A phenylalanine on one helix of a putative globin-like protein from an unclassified Bradyrhizobium is the most distinctive residue of this binding site. Aliphatic, polar and charged side chains surround it, and the binder is an 81-residue miniprotein. All structures and binding outcomes here are computational predictions, and none comes from an assay.

Target sequence: MLTADEIGHVRSSFDMVFARATEMTTTFYNRLFELAPECRSMFPADMDVLKRDFIATLAVLVGSLDQMTGLLASTDILGRNHARYGVQPAHYPVVGEALLWTLAKSLGPHWTHEVEQAWRKVYDIIAQRMIAIPAGAPRP

Starting binder: SKGLPYEEKMKGLEADYRKLFPNFDPNDPKDVEAFKELLSKYFDFEALKKGPQVVQVGNLVVRMELDKSGEVVLKIAQFDN

Here is the predicted structure of the unmutated complex.
């Protein structure tokens, strides 16, 4: 479970990244495709909509970290969207590594051990929830 | 009900945004205040008491939330396209 301090670390660091969302989302997908080139075929040639969807979904999720109902609803939506794109459970570790790498690059000295640990916990919770949702299942 | 009011709402918002803000500047307080007024036509800001809401319009991803004094604050990510 996330502590108030961990939630605070994630929210404050995300606010810094959100202001530079174009750069952040470009870096993330470039890194993902470096780590897992086979994923490139799962994604459209024009990434603009997907980049906006990604940051918007992440923003909702980060804003919901202290509200269990909202967090579960946002995670369920994220899981269904990922399943619609063909994302499989085997992809979530590499997606997580790309995300954490991107945040570290974007935050520089603000990427402290405490911030990193908080983001790892958030991603583990989200990924475990998304893996548990079958593709095409009705949203809650 | 799925998508009907939401899709219609978002089409209206997109049309109004393109008409009113051909050169939106998120660093211009006048643009931001006018944009907040536009959003108030489409979103009930009382719902923000339950948490932030995020909307995409044009090349923007917008997070709407309440500050400590209960005022609506917009955090805006602007994309190139």

The binder lays three strands against the target's helices. Its V61, K75 and A77 pack on that phenylalanine, target F18, while its R63 and K75 form salt bridges with target D15. Binder V54, Q56 and F79 meet neighbouring parts of the surface. Each trial applies one or more swaps to the reference, the best design so far, which is initially the starting binder.

## Trial 1: G58S and S69N

With G58S and S69N, predicted engagement of the target intensifies greatly. Both swaps lie in loops: binder position 58 only grazes target R52 before and after, and position 69 makes no lasting contact. Elsewhere, binder R63 gains packing on target F14, F18 and A59. An indirect effect on how the strands sit is plausible, though neither swap can be credited alone. This variant becomes the reference.

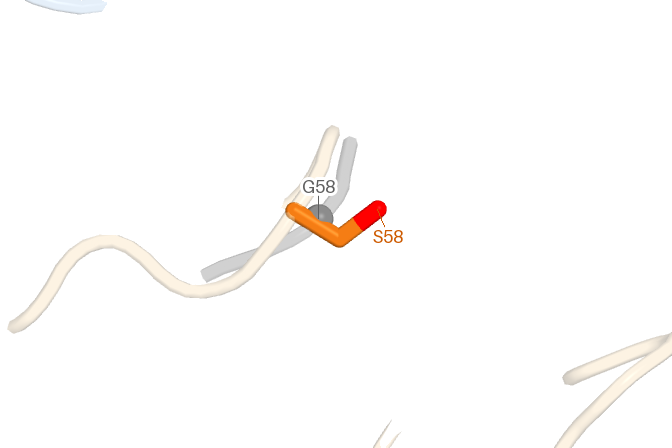
G58S, with the old side chain in gray and the new in orange; target residues, blue in these close-ups, are too distant to appear here. The close-ups each come from a single predicted structure, whose polar contacts are dashed; the text goes by what most predictions agree on, which may be fewer bonds.

## Trial 2: A77P

The A77P variant has far lower predicted affinity than the reference. Binder A77, on the third strand, packs on target F18, and with proline the model finds no reliable bound arrangement. Proline lacks a backbone amide hydrogen and restricts backbone geometry, so it probably distorts the strand. The swap is dropped.

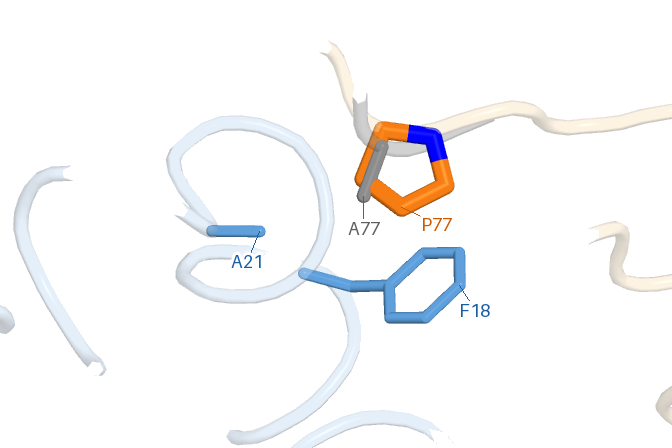
A77P beside target F18 and A21.

## Trial 3: V54Q and Q56E

The computed effect of V54Q and Q56E on binding is a large reduction. On the binder's first strand, V54 packs on target A56, A59 and V60, whereas glutamine keeps only A56, adding a hydrogen bond to its backbone. Binder E56 forms a salt bridge with target R52 but replaces the hydrogen bond to D53 with a close approach of like charges. Binder V61 and R63 also lose some packing. The new polar contacts apparently fail to repay these losses, and the reference stands.

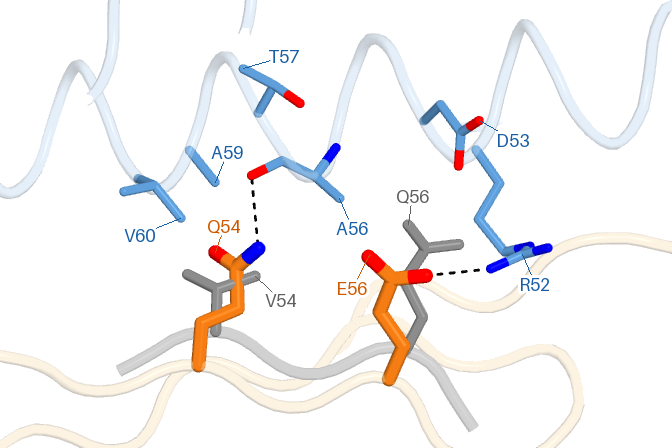
V54Q and Q56E with target R52, D53, A56, T57, A59 and V60.

## Trial 4: V54K

Against the reference, V54K loses heavily on predicted affinity. The valine's contacts with target A56, A59 and V60 give way to an uncertain placement of the binder. This nonpolar patch likely suits a charged side chain poorly, consistent with the lost packing seen for glutamine. Valine stays.

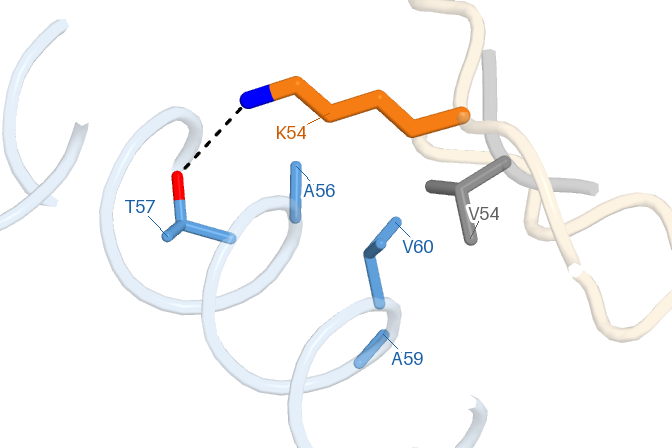
V54K near target A56, T57, A59 and V60.

## Trial 5: P52L and V54I

Modelled engagement persists essentially unchanged with P52L and V54I. Binder I54 covers the same target residues as valine, namely A56, A59 and V60. In the adjacent loop, P52 brushes target G63, and leucine brushes both A59 and G63. The patch seems to accept a slightly larger branched hydrocarbon, but without a gain the pair is not retained.

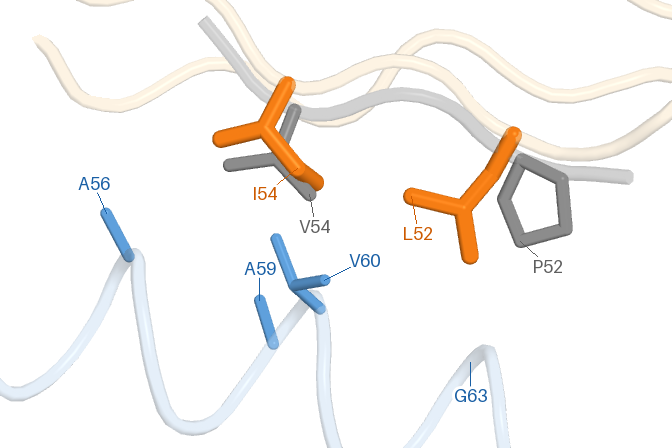
V54I and P52L with target A56, A59, V60 and G63.

## Trial 6: P52V and V61K

Predicted affinity is much lower for the variant carrying P52V and V61K, which has no dependable binding mode. Binder P52 is peripheral, whereas V61, on the second strand, packs centrally on target F18, R52, I55 and A56. Burying a lysine there, next to a positive arginine, is the likelier cause, although the swaps are not separated. Both are discarded.

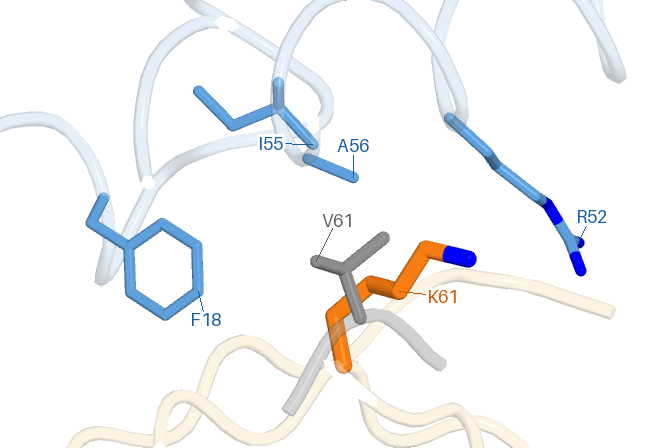
V61K among target F18, R52, I55 and A56.

## Trial 7: F79E

The effect of F79E, judged against the reference, is a steep reduction in predicted binding. Binder F79, in the terminal loop, packs on target A21, T22, K51, R52 and I55, while the glutamate variant cannot be placed with confidence. Despite the nearby positive charges, this pocket appears to call for nonpolar bulk, which can lie along the hydrocarbon stems of lysine and arginine. The reference is unchanged.

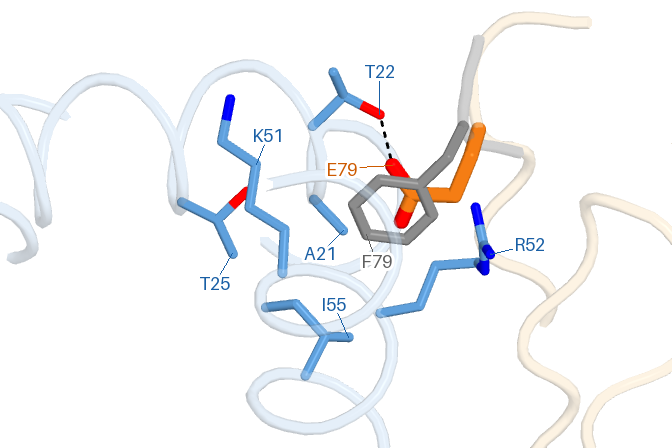
F79E with target A21, T22, T25, K51, R52 and I55.

## Trial 8: S40D

The S40D variant wins on predicted affinity. Position 40 lies in the binder's second helix, and neither serine nor aspartate has a persistent contact with the target, so the interface offers no explanation. D40 is carried into the new reference.

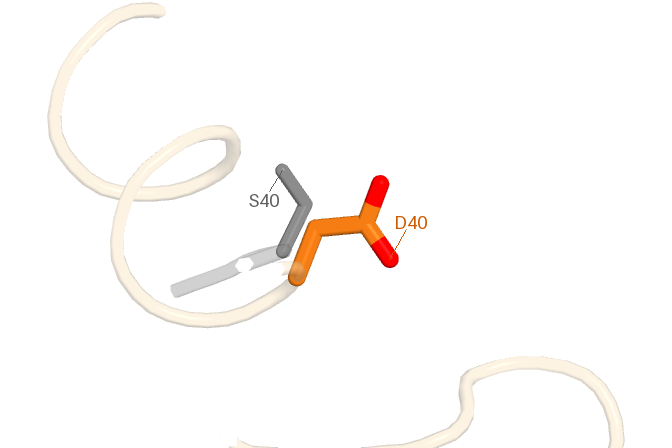
S40D, with no target residue near enough to be drawn.

## Trial 9: R18K and F79M

Computed engagement strengthens with R18K and F79M. Binder position 18, in the first helix, stays clear of the target. Binder M79 packs on the same target residues as phenylalanine, A21, T22, K51, R52 and I55, although binder Q78 loses its backbone hydrogen bond to T22. Flexible methionine may fit the pocket more comfortably, but its contribution is not isolated. Both swaps join the reference.

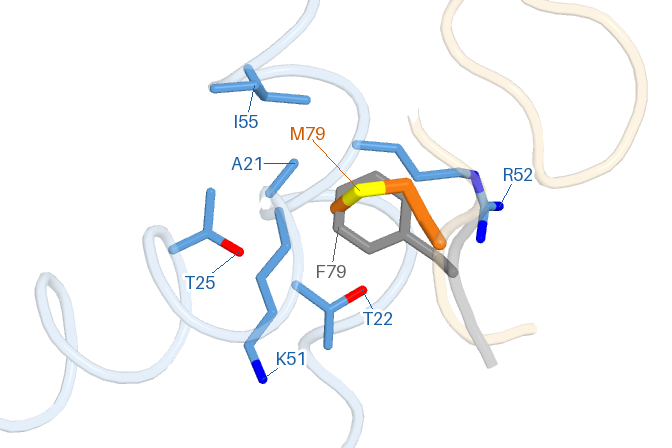
F79M in the pocket lined by target A21, T22, T25, K51, R52 and I55.

## Trial 10: K75E and A77V

With K75E and A77V, expected affinity is far below that of the reference, and no convincing complex emerges. On the binder's third strand, K75 forms a salt bridge with target D15 and packs on D15 and F18, while A77 also lies against F18. Glutamate would repel D15 and valine could crowd the ring, so either might be responsible. Neither is kept.

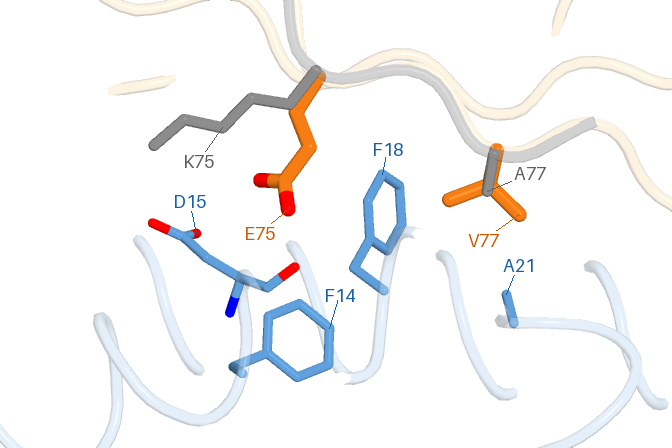
K75E and A77V, with the variant overlaid on the earlier design's pose, beside target F14, D15, F18 and A21.

## Trial 11: S58E and K75Q

The predicted effect of S58E and K75Q is a large reduction in binding, with the binder's position left unresolved. Binder S58 only skims target R52, so the loss of K75 seems the more probable cause. Glutamine cannot form the salt bridge with target D15, which suggests that merely avoiding repulsion is insufficient. A role for E58 remains possible, and both swaps are dropped.

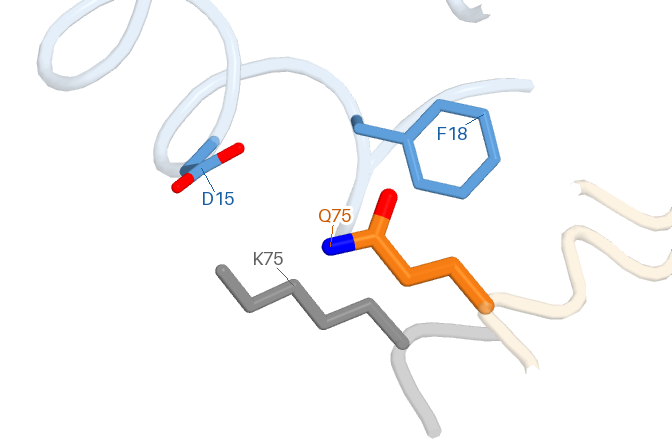
K75Q next to target D15 and F18.

## Trial 12: Q56E and M79F

Against the reference, the variant with Q56E and M79F loses on predicted affinity. Binder E56 still packs on target A56, but again trades the hydrogen bond to D53 for an encounter between negative charges. Binder F79 fills the same pocket as methionine, and the backbone hydrogen bond from binder Q78 to target T22 returns. Repulsion and the reversion at 79 may both contribute. Q56 and M79 remain.

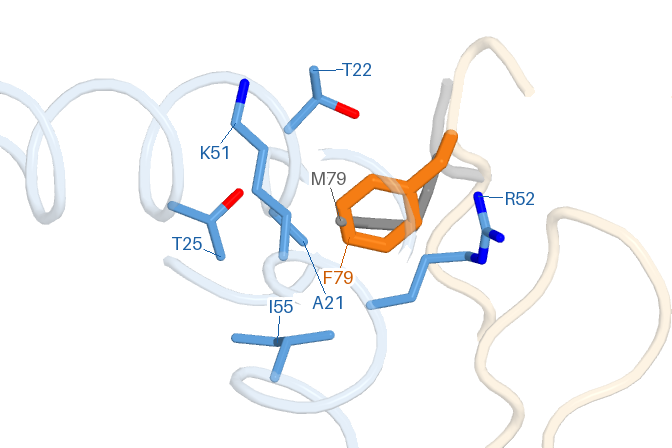
M79F with target A21, T22, T25, K51, R52 and I55.

## Trial 13: K75R

Predicted engagement wanes sharply with K75R. The arginine still packs on target F18 but loses both the salt bridge and the packing that lysine makes with D15. Binder R63 also comes away from target F14, F18 and A59. Since the charge is conserved, the broader guanidinium group probably fits this crowded spot less well. Lysine is retained.

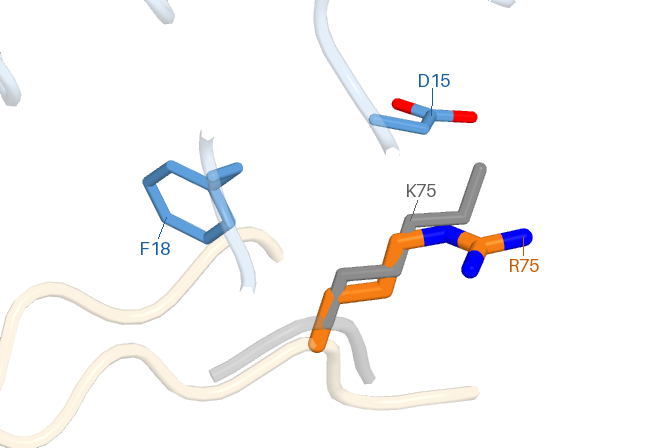
K75R beside target D15 and F18.

## Trial 14: S58G and R63A

The variant with S58G and R63A has much lower computed affinity. Binder R63, on the second strand, packs on target F14, F18 and A59 and forms a salt bridge with D15, and alanine maintains none of this. Binder position 58 loses its slight touch on target R52, and binder K50 its backbone hydrogen bond to Q67. Removing arginine likely dominates, though S58G also undoes part of the first trial. The reference holds.

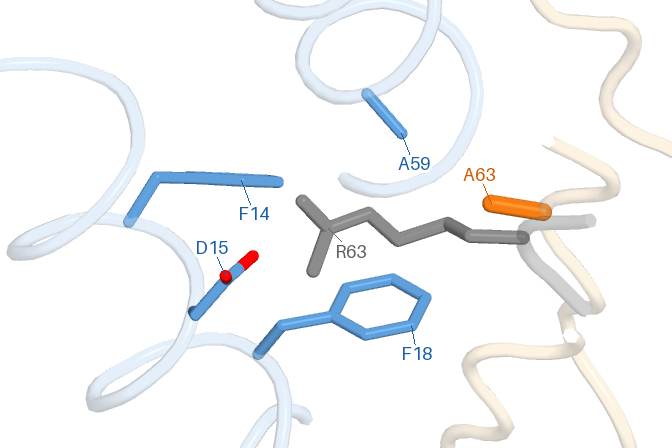
R63A with target F14, D15, F18 and A59.

## Trial 15: G51A

The modelled effect of G51A on binding is about neutral. Glycine and alanine in this binder loop both make only glancing contact with target Q67, and binder M79 loses its packing on T22 without evident cost. A methyl group seems tolerated at this edge, but the swap is not adopted.

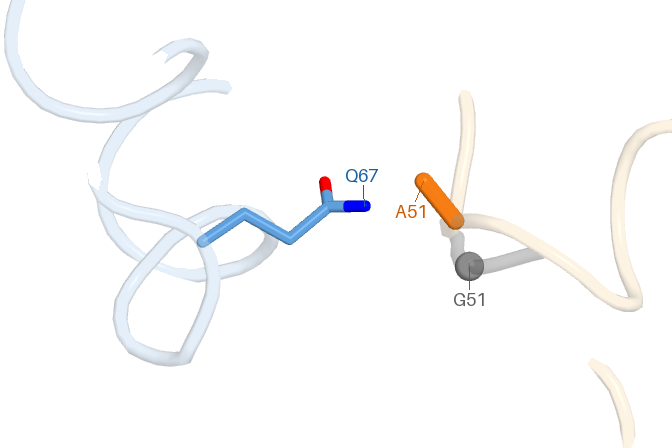
G51A near target Q67.

## Trial 16: V61I and N81Y

The variant with V61I and N81Y loses by a wide margin on predicted affinity. Binder I61 retains valine's contacts with target F18, R52, I55 and A56. Terminal Y81 packs on target D48 and hydrogen-bonds to R52, both of which asparagine hardly reaches. However, binder R63 loses its packing on F14 and F18, and binder K50 its backbone hydrogen bond to Q67. Added bulk at either position may shift the binder, and neither swap is kept.

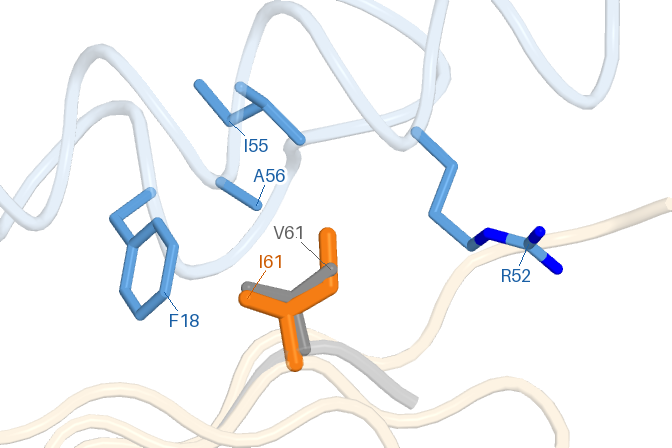
V61I among target F18, R52, I55 and A56.

## Trial 17: N59F and K75R

Computed engagement weakens greatly with N59F and K75R. Binder N59, in a loop, scarcely meets target R52, whereas phenylalanine packs on D48, V49 and R52. Binder R75 keeps the salt bridge to target D15 this time, along with contact to F18, but again lacks lysine's packing on D15. A broken salt bridge therefore seems not to be the whole explanation for arginine's poor showing, and the added aromatic contacts do not rescue it. Both swaps are discarded.

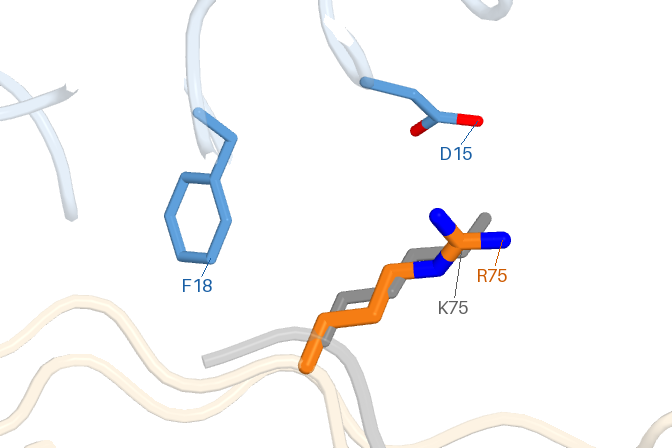
K75R with target D15 and F18.

## The final design

The best design is the reference from trial 9, which carries R18K, S40D, G58S, S69N and F79M. It is predicted to bind far better than the starting binder, with a confidently modelled interface.

Final binder: SKGLPYEEKMKGLEADYKKLFPNFDPNDPKDVEAFKELLDKYFDFEALKKGPQVVQVSNLVVRMELDKNGEVVLKIAQMDN

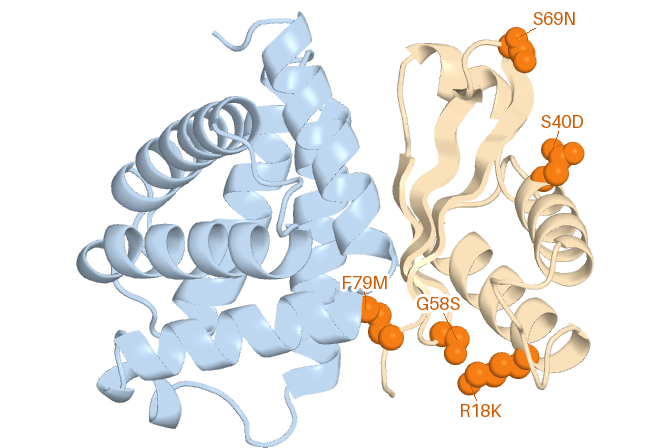
The final complex, with the target in pale blue, the binder in pale orange and the side chains that differ from the start as orange spheres.

## What the target wants

The predictions favor a binder that surrounds target F18 with compact V61 and A77 and the long side chains of R63 and K75, which also pair with target D15. At binder position 75 they favor lysine specifically, since arginine fares poorly despite its charge. Position 54 is best served by a branched hydrocarbon, valine or isoleucine, over target A56, A59 and V60. Position 79 calls for a sizeable nonpolar residue against target A21, T22, I55 and the stems of K51 and R52, with methionine in the best design. Neutral Q56 suits target D53.

The predictions disfavor charge at binder positions 54, 61 and 79, proline at 77, an acid at 56 or 75, and truncation of R63, although several of these are seen only in paired swaps. New contacts at the rim do not compensate in variants that disturb the centre. Swaps with little or no target contact can still improve predicted binding, and are worth testing while the packing around F18 is preserved.